The target is a bacterial VWA domain-containing protein, possibly just one domain of it.

Target sequence: MRAFGRWLMLALCLFGLTAGGYHAYLGSHPKKVLVILDTSYPMGAVWEQVPAVLASLAGSRYAVFALASDKGRIHGWQASLELGRAVPYAPRNLKDLRQQLQFPELTEASEIYLITNAPPKEISTSTGWKIIHLEQTH

Starting nanobody, numbered sequentially along the chain: QVQLQESGGGLVQAGGSLRLSCAASGTISSLKFMGWYRQAPGKERELVAGIPSRGDIYYADSVKSRFTISRDNAKNTVYLQMNSLKPEDTAVYYCAALTKDGVARMYWGQGTQVTVSS

The predicted pose of the binder on its target:
């Protein structure tokens, strides 16, 4: 009976320490998620969806987010994705996007999303980027 | 396909409260976000509040602390509790749902009128 009680207490303490340690590690080493938003004219057809898409990605407890467009950085690492006053403008050009963009978050990110309504054949991105394709619904 | 059914709008005096409901049905397994947009006359539709399937609840700055969104997962229903209503809150309120199954799609309810008299 005493041996069982000691083993149960040790197991609970070990579980608590490992869970607490893992939680602290995750909090100090957040996942870095970069979101790249297509801001070309054709995105006007789906633009009202963008805030909901950003909200659906943001707010992870163990992640930080940076936002950029196909034309450059919007904000750096922070807890939420903030669109600001970004609006769609200019013709679409998504070819060679990684080569065109120059900011530190592009190399620091562990995950990169591209949000666009472009057909897949118009997208030329690095291996490993996740595409969120938007369609207009009725 | 996702169908959205809204209820709970109406006319209320400034300072009053209303509670909106929106039930989602259909192909809901890929549902990633449910929330409320509003559109006042002559203005663009704006996101007011939303619950992503993962992560923190969103509120627009203009409604923060006055509105509360909640979800009943068993019923796939979201609620918007609107307190301390102002005439500026007068708008058509639309339930919105975002699905993602390879492609992101937004679904809209029919809208419910909220009118706040001074």
């Amino acid at each position: 009976m005493r041996a069982f009680g000691r083993w149960l207490m040790l197991a609970l303490c070990l579980f608590g320490l490992t869970a607490g340690g893992y939680h602290a590690y995750l909090g100090s080493h957040p996942k870095k998620v970069l979101v790249i938003l297509d801001t070309s004219y054709p995105m006007g057809a789906v633009w009202e969806q963008v805030p909901a898409v950003l909200a659906s990605l943001a707010g992870s407890r163990y992640a930080v987010f940076a936002l950029a467009s196909d034309k450059g950085r919007i904000h750096g690492w922070q807890a939420s994705l903030e669109l600001g006053r970004a609006v769609p403008y200019a013709p679409r050009n998504l070819k060679d996007l990684r080569q065109q963009l120059q900011f530190p978050e592009l190399t620091e990110a562990s995950e990169i999303y591209l949000i666009t309504n472009a057909p897949p054949k118009e997208i030329s991105t690095s291996t490993g980027w996740k595409i969120i394709h938007l369609e207009q619904t009725h | 396909q996702v169908q959205l059914q809204e209820s709970g709008g109406g006319l209320v005096q400034a300072g009053g409260s209303l509670r909106l409901s929106c039930a989602a049905s259909g192909t809901i397994s890929s549902l990633k976000f449910m929330g409320w947009y509003r559109q006042a006359p002559g203005k663009e539709r704006e996101l007011v509040a939303g619950i992503p399937s993962r992560g923190d609840i969103y509120y627009a700055d203009s409604v923060k602390s006055r509105f509360t969104i909640s979800r009943d997962n068993a019923k796939n229903t979201v609620y918007l509790q609107m307190n301390s209503l102002k005439p500026e809150d007068t708008a058509v309120y639309y339930c919105a749902a975002l699905t993602k199954d390879g492609v992101a799609r937004m679904y809209w309810g029919q809208g419910t009128q909220v009118t706040v008299s001074s």

All structures and binding effects here are predictions from computer-built interfaces, not measurements.

Here is the call for G55D + L98P + R105I: predicted binding is down. In the starting design, our first baseline, the binder's Leu98 packs against target Val53, and its Arg105 forms a salt bridge with target Glu135 while resting on Thr137. The variant docks differently, with Pro98 against target Tyr89 and neither Asp55 nor Ile105 holding a steady contact. Isoleucine cannot replace arginine's charge, and proline restricts the CDR3 backbone. Either could matter, but the swaps come together, so none can be singled out.

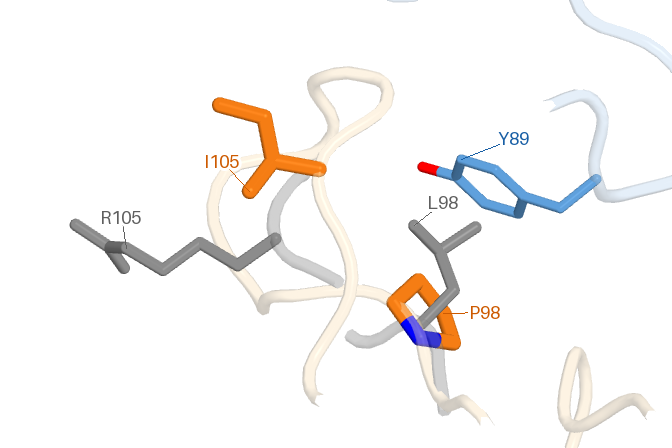
L98P and R105I near target Tyr89, with the old binder laid onto the new pose; old side chains are gray, new ones orange and target residues blue. Here and below, any dashes link polar atoms that lie close in one sampled model; the text counts only contacts that most of the models share.

For binding to the target, K32E is predicted to be inconsequential. Position 32, in the binder's CDR1, only grazes target Ser56, whether it holds lysine or glutamate. Elsewhere, binder Lys100 loses its packing against target Ile132. Tolerance of a full charge reversal suggests that position 32 has no important charged partner. The baseline stays.

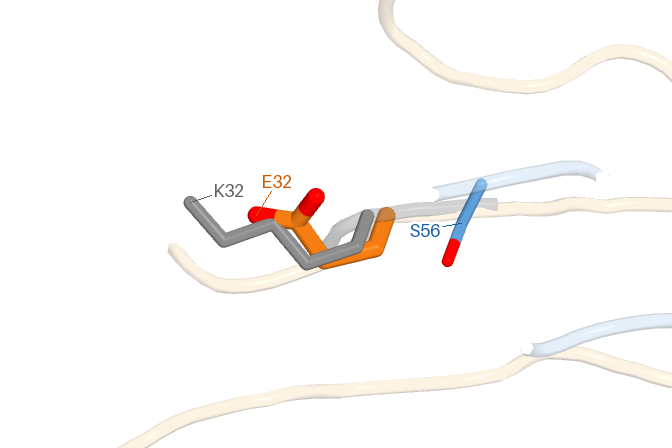
K32E beside target Ser56.

Predicted affinity for M106N shows a steep decline from the baseline. The binder's Met106, in CDR3, lies against target Gln49 and hydrogen-bonds through its backbone to Thr137. With asparagine, the model finds no reliable placement for the nanobody. Asparagine has the same backbone groups, so the likelier loss is methionine's long, flexible, nonpolar side chain.

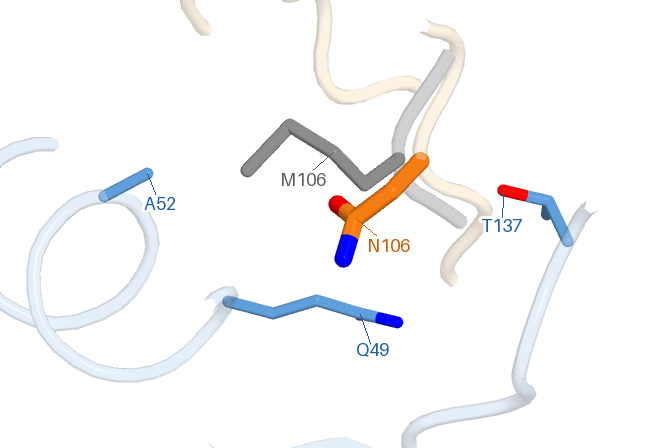
M106N laid onto the baseline pose, with target Gln49, Ala52 and Thr137.

The F33G + Y58F + Y107W variant probably binds far less strongly. The binder's Phe33 covers Ala52 and Ala55 on a target helix, while its Tyr58 and Tyr107 have no steady contacts in this baseline. After the swaps, no convincing complex forms. Stripping the ring from those small, nonpolar alanines is a plausible cause, though the other swaps may contribute.

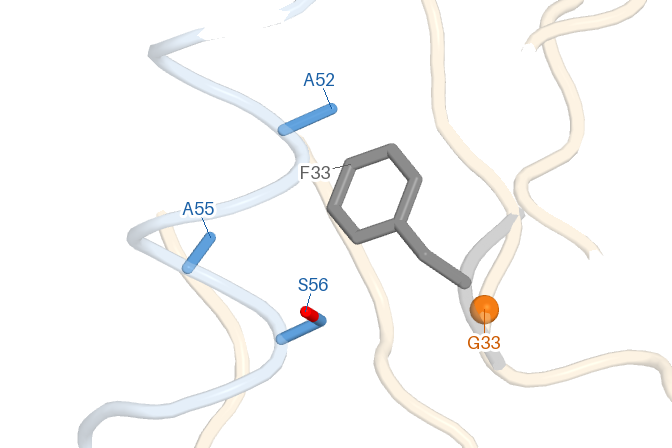
F33G laid onto the baseline pose, with target Ala52, Ala55 and Ser56.

The prediction for F33Y + L98F + R105K is that binding is sharply down. These swaps look conservative, yet each alters a binder residue that touches the target: Phe33 on the helix alanines, Leu98 on Val53 and Arg105 on Glu135. The first gains a hydroxyl, the second becomes bulkier, and the third keeps its charge but loses some reach. With no dependable pose, we cannot tell which contact suffers.

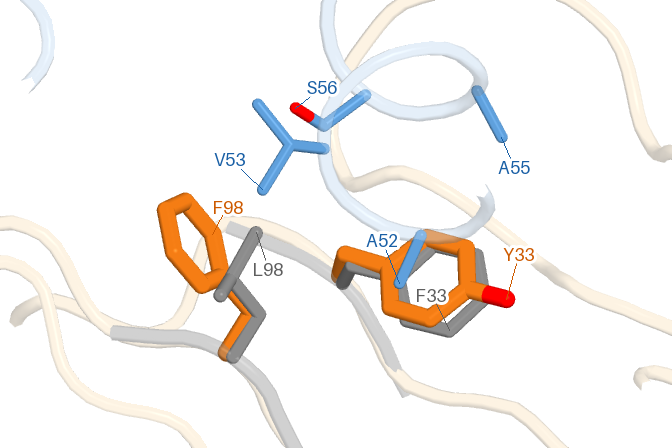
L98F and F33Y laid onto the baseline pose, with target Ala52, Val53, Ala55 and Ser56.

L98R + K100G + A104Q is predicted to be very harmful to binding. In the baseline, binder Ala104 makes backbone-to-backbone hydrogen bonds with His133 and Glu135 on a target strand, and packs against Leu134. Binder Leu98 and Lys100 meet target Val53 and Ile132. The variant has no credible docking. Arginine and glutamine may be too long and polar for these hydrophobic surroundings, and glycine may loosen the loop.

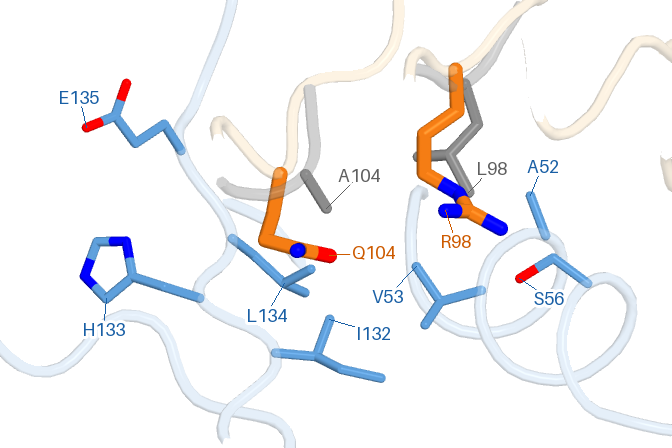
A104Q and L98R laid onto the baseline pose, with target residues including Val53, His133, Leu134 and Glu135.

For G55A, modelled affinity improves over the baseline. The binder's Gly55, in CDR2, skims target Ala58, Gly59 and Ser60, and its replacement touches target Ala55, Ser56 and Ala58 just as lightly. The new packing appears nearby: binder Pro52 against target Ser56, and binder Tyr58 against target Ala55. Alanine allows fewer backbone shapes than glycine, so it may steady CDR2 against the helix. This variant becomes the baseline.

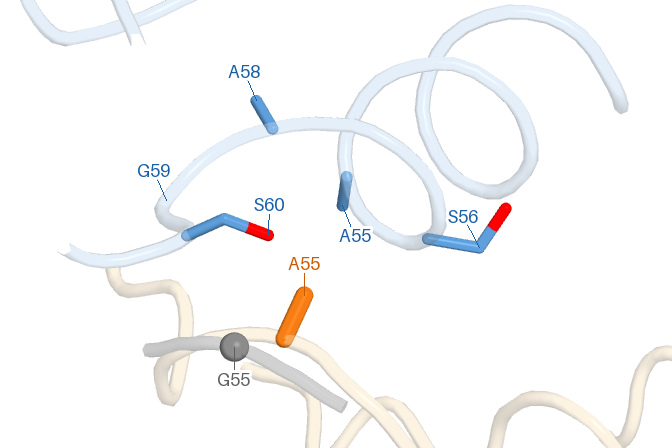
G55A with target Ala55, Ser56, Ala58, Gly59 and Ser60.

The Y58V variant probably binds about as strongly as the new baseline. Valine at binder position 58 still packs against target Ala55, suggesting that this contact does not need an aromatic ring. Binder Pro52 and Ala104 lose their packing on target Ser56 and Leu134, without an evident cost. Tyr58 is kept.

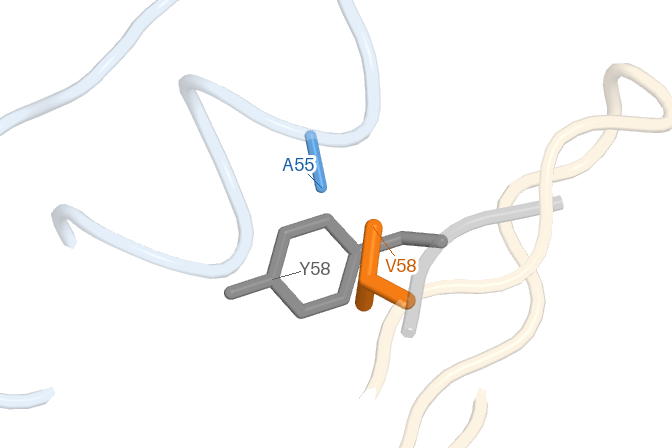
Y58V beside target Ala55.

Here is the call for A104V: computed binding is up. Binder Val104 preserves the backbone hydrogen bonds to target His133 and Glu135 and the packing on Leu134. Binder Leu98 now also reaches target Ala52, while Lys100 lets go of target Ile132. Valine favors an extended strand shape and adds compact hydrophobic bulk, which plausibly suits this spot better than alanine or the long, polar glutamine tried earlier. The baseline now carries G55A + A104V.

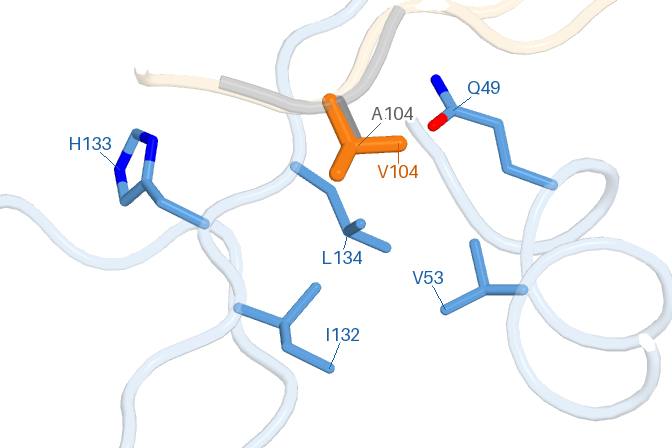
A104V with target Gln49, Val53, Ile132, His133 and Leu134.

For binding to the target, F33Y alone is predicted to be highly damaging. Binder Phe33 rests on target Ala52 in the current baseline, and adding just a hydroxyl leaves the model unable to dock the nanobody with confidence. There may be no room or hydrogen-bond partner for that group. This swap could account for the result of F33Y + L98F + R105K, although that does not clear its companions.

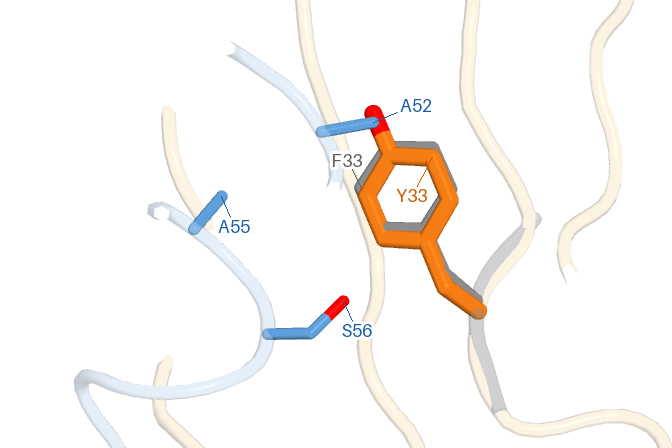
F33Y laid onto the baseline pose, with target Ala52, Ala55 and Ser56.

Predicted affinity for K32E + R54A + K100S rises above the baseline. Binder position 32 still just brushes target Ser56, and positions 54 and 100 have no steady contact before or after, so contacts do not explain the gain. The swaps make the binder less positive and trim long, flexible side chains, either of which might help. K32E alone was neutral on an earlier baseline, and the other swaps are not tested singly. All three are carried forward.

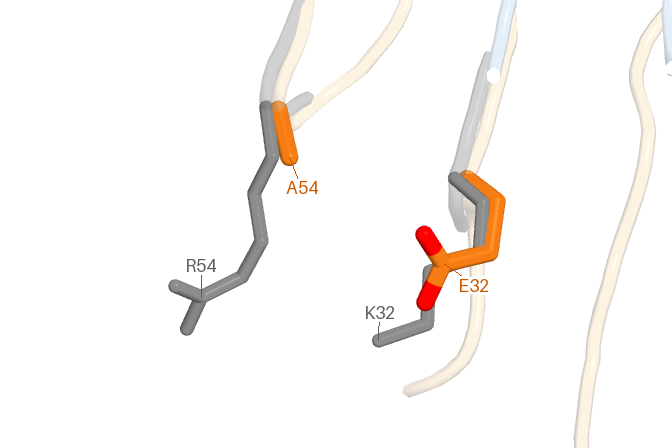
K32E and R54A, with no target residue close enough to be drawn.

The M106T variant probably binds much more weakly. Binder Met106 still packs against target Gln49 and makes its backbone hydrogen bond to Thr137, whereas threonine yields no trustworthy pose. Like asparagine, threonine is shorter and more polar, which strengthens the inference that this position needs methionine's nonpolar reach.

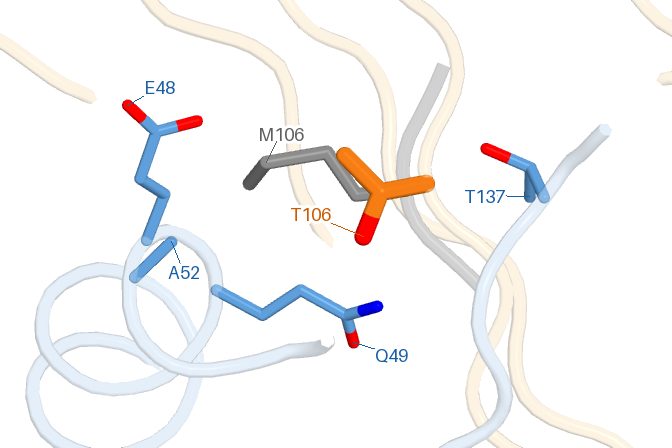
M106T laid onto the baseline pose, with target Glu48, Gln49, Ala52 and Thr137.

The call for G102A is that predicted binding falls steeply. Binder Gly102 makes only glancing contact with target His133, yet with alanine no reliable complex emerges. Lost contact seems an unlikely explanation. Glycine can adopt backbone angles that are costly for alanine, and CDR3 may need such a turn to present the following residues to the target strand.

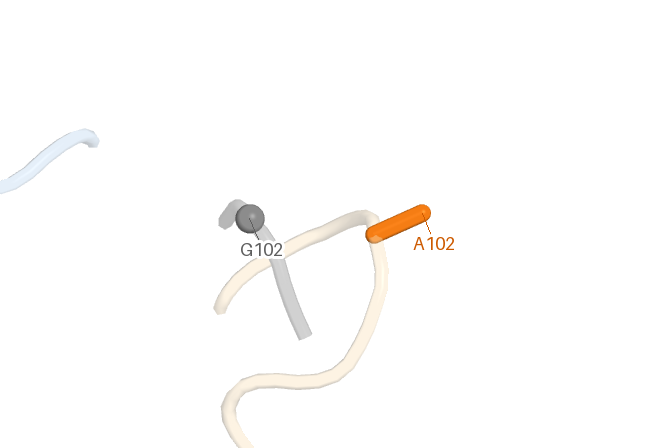
G102A laid onto the baseline pose, with no target residue close enough to be drawn.

Y107M is expected to be strongly detrimental to binding. The binder's Tyr107, which had no steady contact at the start, packs against target Thr137 in this baseline. Methionine leaves the docking uncertain. A flexible chain may be a poor substitute for the flat ring, either against the target or in supporting the base of CDR3.

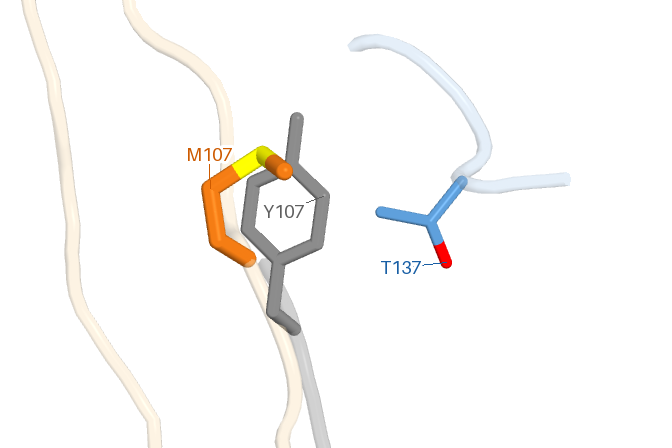
Y107M near target Thr137.

For L98M, modelled affinity drops far below the baseline. Binder Leu98 sits against target Ala52 and Val53, and methionine, though similarly sized and hydrophobic, gives no well-defined pose. Leucine's branched shape therefore seems to matter. That fits the poorer variants containing proline, phenylalanine or arginine here, although those had other swaps too.

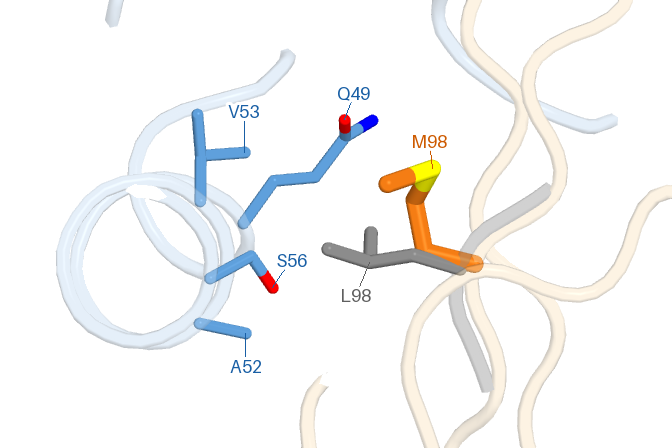
L98M laid onto the baseline pose, with target Gln49, Ala52, Val53 and Ser56.

The best design overall carries K32E + R54A + G55A + K100S + A104V. It has a confidently modelled interface and is predicted to bind far better than the starting nanobody.

Final sequence: QVQLQESGGGLVQAGGSLRLSCAASGTISSLEFMGWYRQAPGKERELVAGIPSAADIYYADSVKSRFTISRDNAKNTVYLQMNSLKPEDTAVYYCAALTSDGVVRMYWGQGTQVTVSS

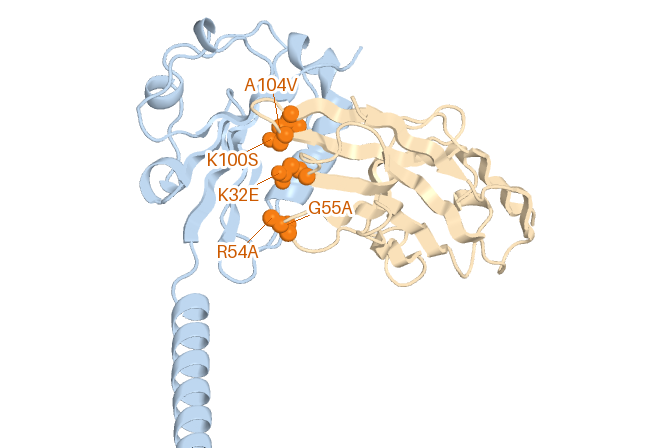
The final complex, with the target pale blue, the binder pale orange and side chains that differ from the start as orange spheres.

The predictions favor a binder that grips both the target helix from Glu48 to Ser56 and the strand from Ile132 to Glu135. On the helix, they favor closely fitted nonpolar side chains: binder Phe33 on Ala52, Leu98 on Ala52 and Val53, and Met106 on Gln49. The framework also takes part, with binder Tyr37, Arg45 and Trp108 at target Glu48 and Leu47 on target Pro51, though these are never varied. In CDR2, alanine is preferred to glycine at 55, and position 58 accepts tyrosine or valine.

Along the strand, the predictions favor backbone pairing through a compact, branched Val104, with Gly102 just before it and the Tyr107 ring against target Thr137. Binder Arg105 supplies a salt bridge to target Glu135 and seems worth keeping, although it is never swapped alone. Positive charge at binder positions 32, 54 and 100 appears dispensable. The changes to avoid are short polar residues at 106 and even mild-looking swaps such as F33Y, L98M, G102A and Y107M.